Antibody Fv variants against a Bradyrhizobium TIGR02449 family protein

The surface this Fv covered on its target, a TIGR02449 family protein from Bradyrhizobium, was helical, with a small hydrophobic patch near the N-terminus beside a broad stretch of mixed acidic and basic side chains. Every structure and outcome here was computed, and none was measured.

Target sequence: MDEFVMLLAELDRCKAEFQHLQNELNLANGAGPTDRAALQDAARRMSGIAARLEAVMRAISKGTESGVH

Starting Fv: VH: QVQLQQSGPRLVRPSQTLSLTCAISGDSGTSSNVIWSWIRQSPSRGLEWLGRTYPKLEGLDDYAVSVKSRITVNPDTSRNQFTLQLNSVTPEDTALYYCAREAIARRSYTYYFDYWGQGTLVTVSS VL: QSALTQPASVSGSPGQSITISCTGTSSDARYYRYVSWYQQHPDKAPKVLLYEVSKRPSGVSSRFSGSKSGNTASLTISGLQAEDQADYHCSSDGYPYTVVFGGGTKLTVL

Predicted starting complex, target first:
Amino acid sequence: MDEFVMLLAELDRCKAEFQHLQNELNLANGAGPTDRAALQDAARRMSGIAARLEAVMRAISKGTESGVH
Amino acid sequence: QVQLQQSGPRLVRPSQTLSLTCAISGDSGTSSNVIWSWIRQSPSRGLEWLGRTYPKLEGLDDYAVSVKSRITVNPDTSRNQFTLQLNSVTPEDTALYYCAREAIARRSYTYYFDYWGQGTLVTVSS
Amino acid sequence: QSALTQPASVSGSPGQSITISCTGTSSDARYYRYVSWYQQHPDKAPKVLLYEVSKRPSGVSSRFSGSKSGNTASLTISGLQAEDQADYHCSSDGYPYTVVFGGGTKLTVL
């Protein structure tokens, strides 16, 4: 099912973003203003990943309602 | 064969909206795994991806940061076409504009531009 | 400036092999996991040569091959022909959910 393949593509992209975020957090474990800015940026990216996953799942739900093969 | 045919004006005044249309034809152009994109090219910036829409995923669009406040990509799946709207243009938006289709590589779940439109040179000047 | 760096130009003689590099400028290679390559002749739209680093679409000559080591992808053209004279662009995913292109490489066949 082509919609499932697109979901897997988006999940893989979200997974890659999460791993990047995790690396950023490890690098930011030092103390200081630069570390706080990096943590704030990482938190914004985490929120973006969650929003993206919700949008993909919502789009799949619409496809299921409007036309199932 | 998939074909992408572009249309739209070639001259736009500063502060106006640039609007281009891309029509997709061919037997393989109806796959639900495809994504529709706009790309532009200029001597100073080379190829620059502008944005994409997911014709099967309503409400999911991605835009380049440089144009995000001014761009809309609108799908029209009933006509198998999509449009670019770029608001408040300046001479820096003068470029050769391409529409393109992105296909998914199944093993990596990554996208690449498998078909491109013929290009539309848009000049933004007074 | 470009997140992907390519040499501005390369040249070779007919029959030779040449390689064009595409290097990610980010320290995090995960954003540049997979690269695609596009050929563009003068006054023509780009055409895909390779995707997933090294895979050729149907109709693309086996003279075009690709590889990647770390943050650097390479396009190799073997048996160089006059018709290979064109611009070559690399592309990869950008952060977040975007696409980036290299600056492009002009290939001259001598």

Numbering runs sequentially along each chain and follows no antibody scheme. Antibody residues are marked heavy or light, and all others belong to the target. The parent sequence means the best design at that point.

The first variant was light D28L + Y95W. Light D28 in CDR-L1 only grazed target H20 and N23, while light Y95 in CDR-L3 lay against E17, H20 and R45 and hydrogen bonded to R45. The variant was predicted to bind about as strongly as the parent sequence, which was kept. The leucine found no lasting contact, and the tryptophan rested on R45, G48 and I49 in a shifted pose. New packing may have offset lost hydrogen bonds.

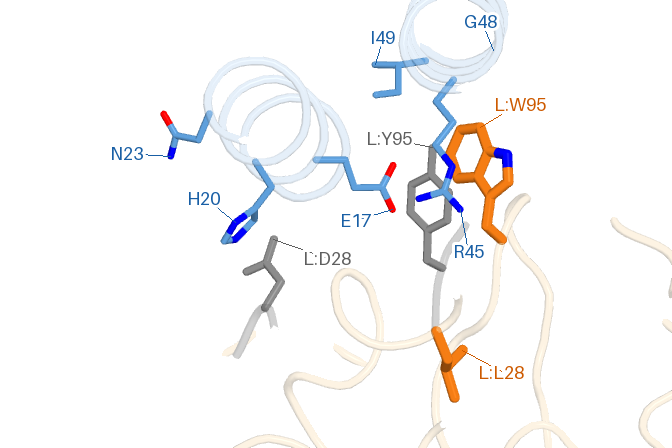
Light D28L + Y95W near target E17, H20, N23, R45, G48 and I49, with old side chains in gray, new ones in orange and target residues in blue. These views use one predicted model apiece and draw its polar contacts as dashes; the discussion ignores those that don't recur across predictions.

Heavy L57Q + heavy L60E + light Y31N changed two CDR-H2 leucines, the first touching target M6 and A59 and the second target R52, plus a tyrosine that hydrogen bonded to E17 and touched H20. Predicted binding was judged worse than the parent's. No reliable pose emerged, so it is only an inference that the polar replacements gave up useful packing.

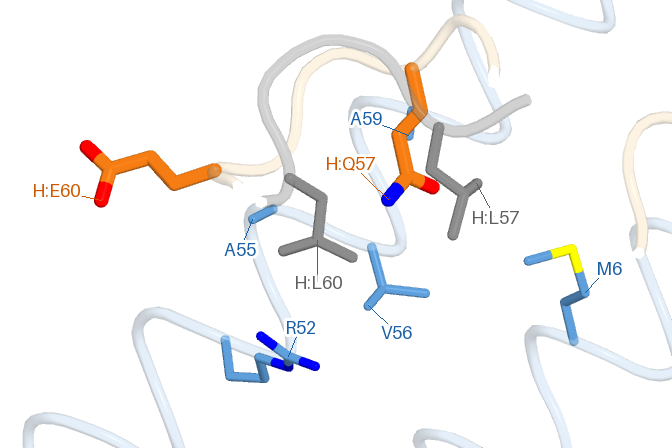
Heavy L57Q + L60E overlaid on the parent's pose, with target M6, R52, A55, V56 and A59.

Heavy L60F + light D93I replaced the leucine against target R52 and an aspartate salt-bridged to target R13. Carrying these, the Fv formed a weaker modelled interaction than the parent, and its placement was uncertain. Isoleucine cannot pair with an arginine's charge, although the bulkier phenylalanine could also have been responsible.

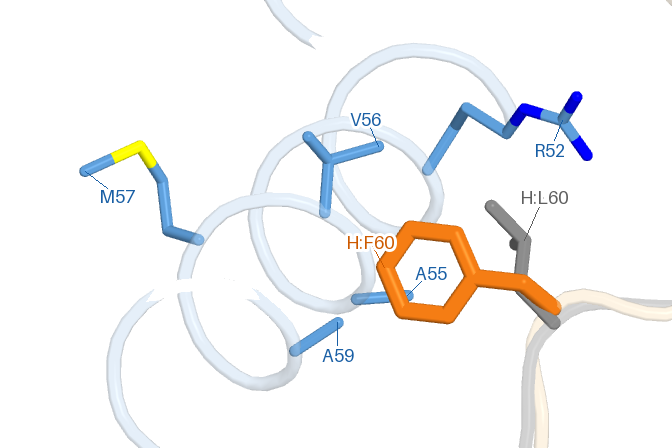
Heavy L60F overlaid on the parent's pose, with target R52, A55, V56, M57 and A59.

Heavy S108I + light Y95H altered a CDR-H3 serine that brushed target D12 and the tyrosine lying across E17, H20 and R45. With this pair, the target was expected to be held more weakly. The bound geometry was too uncertain to show why.

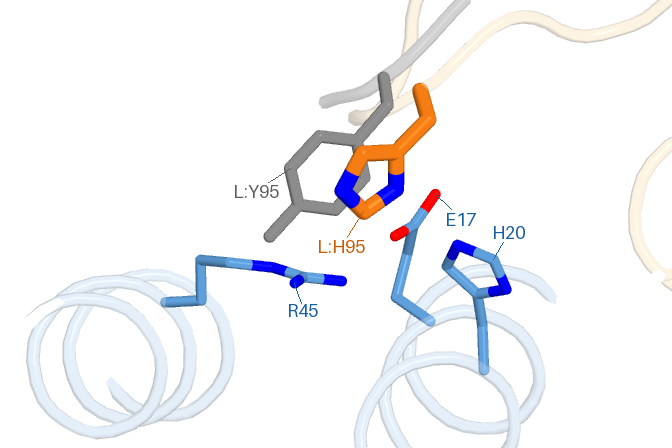
Light Y95H with target E17, H20 and R45.

Heavy E58Q + light Y31N + light R33Y replaced residues that respectively formed a salt bridge to target K62, contacted E17 and H20, and formed a salt bridge to D12. The computed association was on par with the parent's, and the parent stayed. There was no trustworthy pose to explain the tie, which hinted that neither salt bridge was essential.

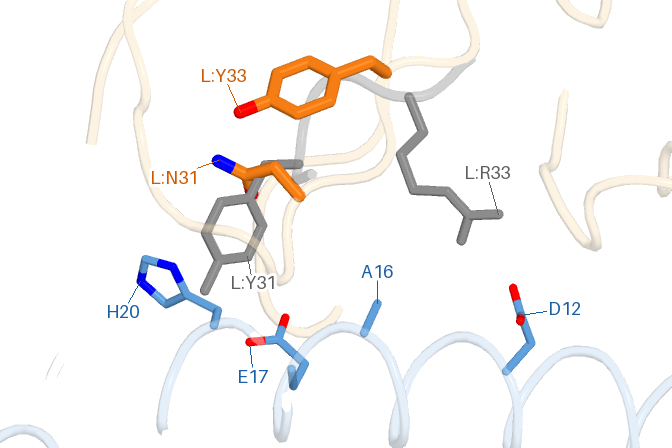
Light Y31N + R33Y overlaid on the parent's pose, with target D12, A16, E17 and H20.

Heavy L57V + heavy L60R + light Y97E changed the leucines on target M6, A59 and R52, along with a CDR-L3 tyrosine set against R13, E17 and R52. This variant was predicted to bind more weakly than the parent and could not be placed with confidence. Plausible costs were the missing ring and two pairings of like charges, arginine near target R52 and glutamate near E17.

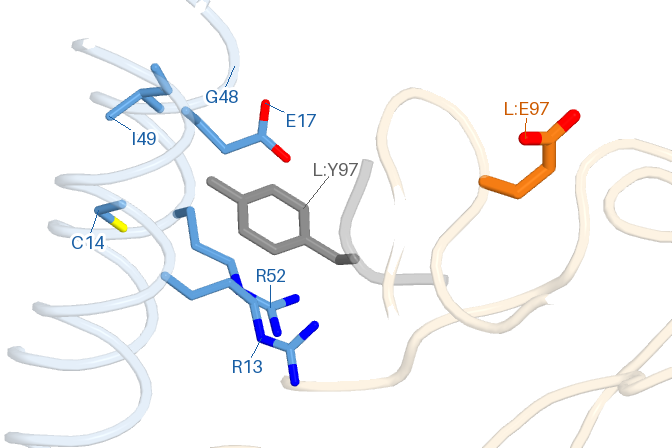
Light Y97E overlaid on the parent's pose, with target R13, C14, E17, G48, I49 and R52.

Heavy Y109F + light P96E changed a CDR-H3 tyrosine resting on target V5, L8 and A9 and a CDR-L3 proline that scarcely reached E17. Predicted binding was judged far better, and this became the parent sequence. The phenylalanine kept the hydrophobic contacts and added D12. Light E96 formed a salt bridge with R44, packed against R45 and made a backbone hydrogen bond to E17, despite the nearby like charge. Replacing proline frees a backbone NH, and an acid suits the two arginines, so light P96E offered the likelier explanation, though neither mutation was tested alone.

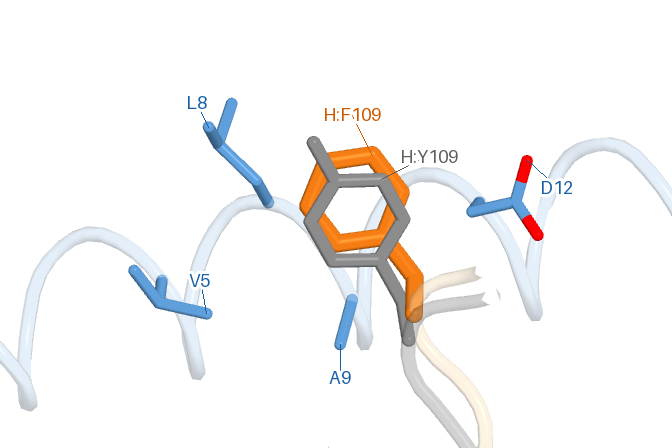
Heavy Y109F with target V5, L8, A9 and D12.

Heavy Y54F + heavy F109H + light Y97F exchanged three rings. Heavy Y54 had touched target E10 and hydrogen bonded to target R52, heavy F109 had covered V5, L8, A9 and D12, and light Y97 had met R13, E17 and R52. The modelled interaction was stronger than the parent's, and all three mutations were carried forward. Heavy F54 stayed on E10, heavy H109 kept its contacts except V5, and light F97 added C14 and I49. That partly nonpolar site may have preferred a ring without a hydroxyl, but the contributions could not be separated.

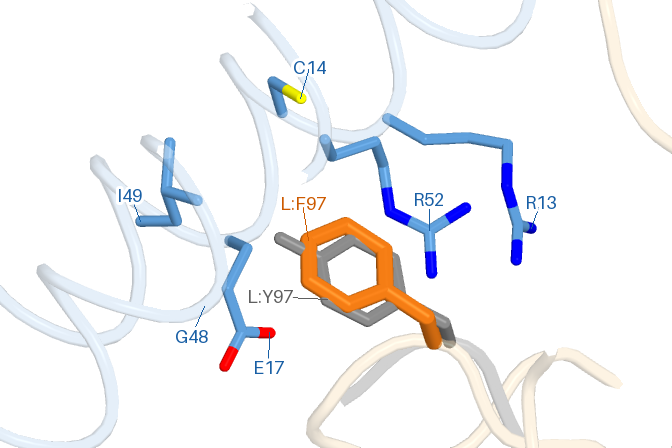
Light Y97F with target R13, C14, E17, G48, I49 and R52.

Heavy Y111I + light F97W replaced a CDR-H3 tyrosine that contacted target A9, E10 and R13, with a hydrogen bond to E10, and enlarged the ring just placed by C14 and I49. The target was expected to be held far more weakly. The tryptophan touched the same residues as before, but the isoleucine only skimmed R13, and heavy E58 lost its bonds to target R58 and K62. This pointed toward loss of the tyrosine, without excluding strain from the larger ring.

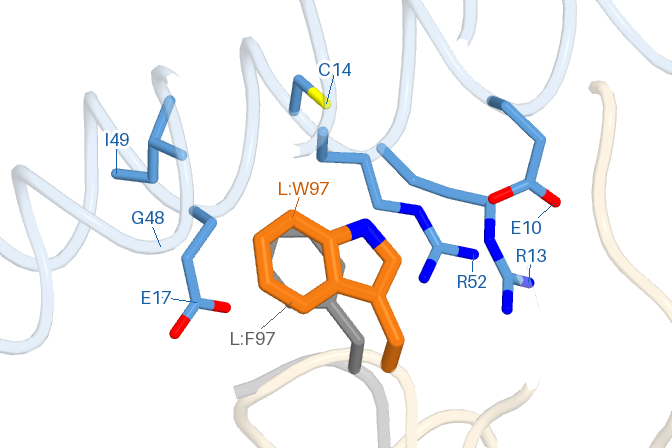
Light F97W with target E10, R13, C14, E17, G48, I49 and R52.

Heavy F54Y + light E96K restored the hydroxyl on the ring beside target E10 and reversed the charge paired with R44. The computed association was disfavored relative to the parent. The tyrosine hydrogen bonded to target E10 and R52, while the lysine kept only the backbone bond to E17. Losing the salt bridge and bringing positive charge toward two arginines probably outweighed the added hydrogen bonds.

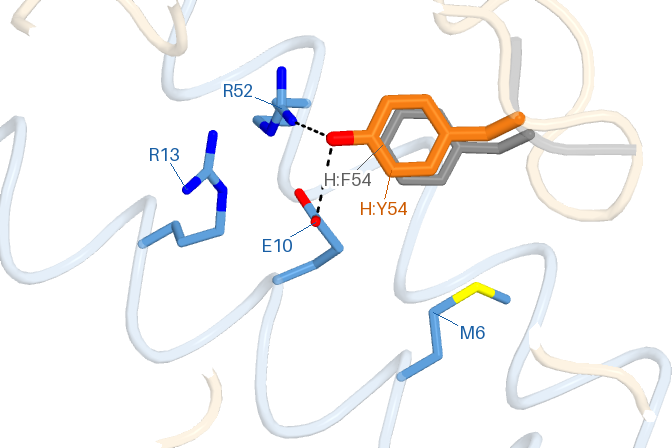
Heavy F54Y with target M6, E10, R13 and R52.

Heavy I104L + light Y95R changed a CDR-H3 isoleucine on target V5 and M6 and a tyrosine that by now hardly touched E17. This variant was predicted to bind more strongly and became the parent sequence. The leucine sat on V5 and A9, and the arginine formed a salt bridge with E24, although it also came near R45. Elsewhere, heavy H109 gained a hydrogen bond to D12. Turning an underused position into a charge pair may have helped, as may the altered packing.

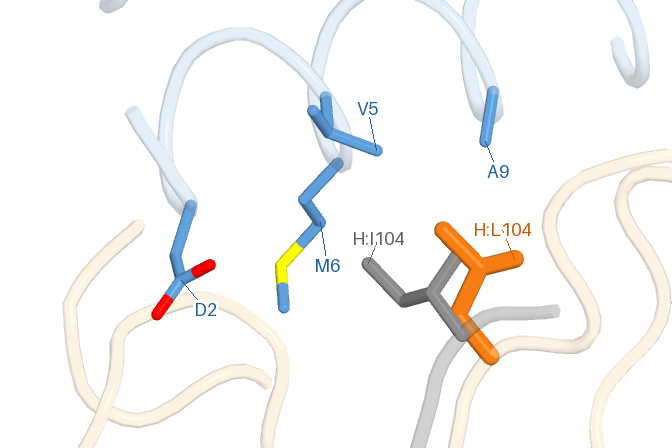
Heavy I104L with target D2, V5, M6 and A9.

Light D28K + R30G altered two CDR-L1 contacts with target H20, a hydrogen bond from the aspartate and packing from the arginine. Predicted binding was judged about equivalent, so the parent was retained. The lysine reached target L27, the glycine made little contact, and light A29 gained backbone hydrogen bonds to H20 and N23. The loop seemed to trade one set of contacts for another.

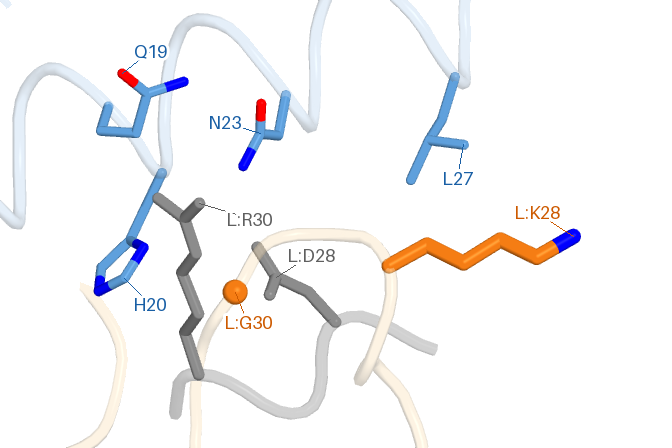
Light D28K + R30G with target Q19, H20, N23 and L27.

Light E96K + F97D replaced the glutamate paired with target R44 and the ring lying against R13, C14, E17 and R52. The resulting interaction was modelled as far weaker than the parent's. The lysine merely grazed D41 and R45, and the aspartate held no stable contact. Losing a salt bridge and the neighboring aromatic packing together probably undid much of CDR-L3's grip.

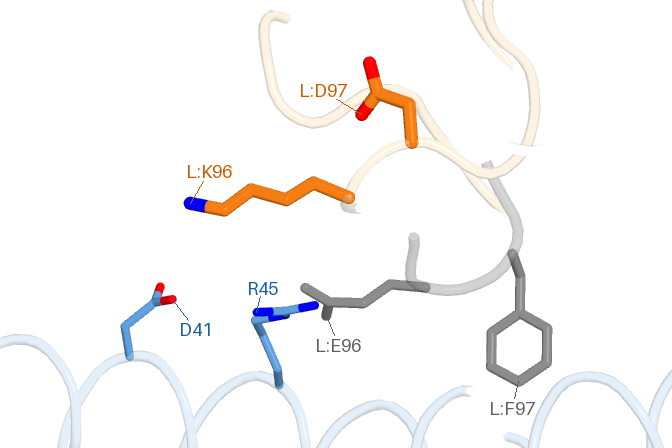
Light E96K + F97D near target D41 and R45, with the parent overlaid on the variant's pose.

Heavy R52D + H109W changed an arginine close to the like charge of target R13 and a histidine that touched A9, hydrogen bonded to D12 and made a backbone bond to R13. With these mutations, the target was expected to be held far more weakly. No dependable pose was obtained. Tryptophan may have been too large where tyrosine, phenylalanine and histidine had fitted, or heavy R52 may have supported the binding loops despite its charge.

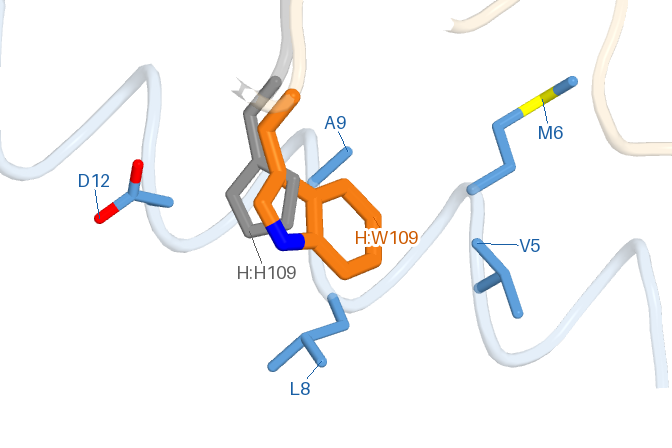
Heavy H109W overlaid on the parent's pose, with target V5, M6, L8, A9 and D12.

Heavy S32N + light E96V replaced a CDR-H1 serine that touched target D2 and E3 and bonded to the E3 backbone, plus the glutamate paired with R44. Association was predicted to be less favorable than for the parent. The asparagine touched only D2. The valine kept the E17 backbone bond and lay against R45 and G48, which apparently did not make up for the polar contacts lost at the two sites.

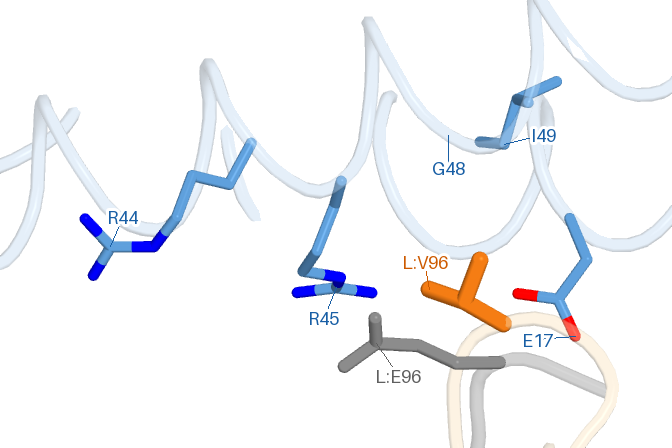
Light E96V with target E17, R44, R45, G48 and I49.

Heavy L60G + light D28K + light E96S removed a leucine that contacted target A55 and R52, with a backbone bond to the latter, and the acids bonded to H20 and R44. This variant was predicted to bind more weakly than the parent. The glycine barely reached target R52, the lysine had no consistent partner, and the serine retained only the E17 backbone bond. Lost packing and the missing salt bridge were both plausible causes.

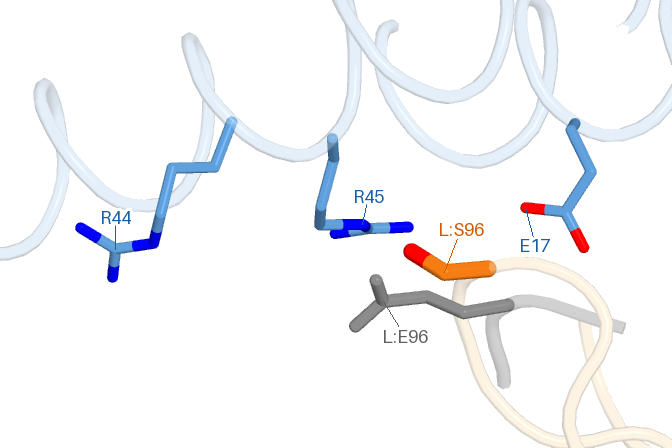
Light E96S with target E17, R44 and R45.

The best design overall was the starting Fv with heavy Y54F + I104L + Y109H and light Y95R + P96E + Y97F. It was predicted to bind far better than the start, with moderate confidence in the modelled interface.

Final Fv: VH: QVQLQQSGPRLVRPSQTLSLTCAISGDSGTSSNVIWSWIRQSPSRGLEWLGRTFPKLEGLDDYAVSVKSRITVNPDTSRNQFTLQLNSVTPEDTALYYCAREALARRSHTYYFDYWGQGTLVTVSS VL: QSALTQPASVSGSPGQSITISCTGTSSDARYYRYVSWYQQHPDKAPKVLLYEVSKRPSGVSSRFSGSKSGNTASLTISGLQAEDQADYHCSSDGREFTVVFGGGTKLTVL

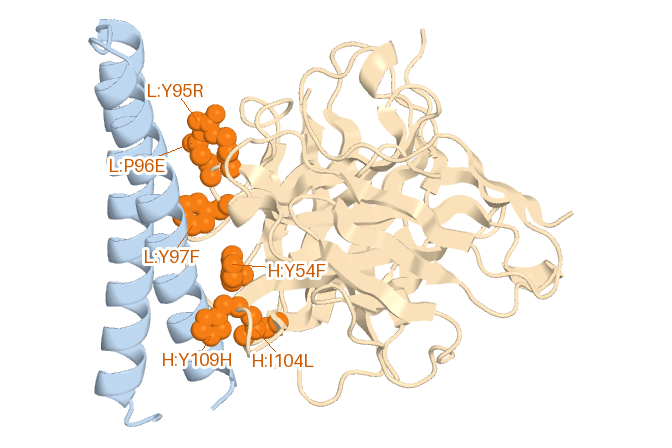
The whole final complex, with the target in pale blue, the Fv in pale orange and side chains that differ from the start as orange spheres.

Since mutations always came in groups, preferences at single positions remained inferences. In CDR-L3, the predictions favored charges matched to the target around one aromatic ring: light D93 for R13, light R95 for E24, light E96 for R44, and light F97 against R13, C14, E17 and R52. The acid at light 96 had the most repeated support, as every variant that replaced it fared worse, even with the backbone bond to E17 intact.

On the heavy chain, the predictions favored nonpolar side chains at heavy 54, 57, 60 and 104 along the helices, a modest ring such as histidine at heavy 109 beside D12, and tyrosine at heavy 111 to bond with E10 and pack against R13. Light 28 and 30 appeared tolerant of change. The predictions went against variants that put lysine at light 96, an acid at light 97, isoleucine at heavy 111, or tryptophan at heavy 109 together with aspartate at heavy 52, and against every variant that gave up the leucine at heavy 60.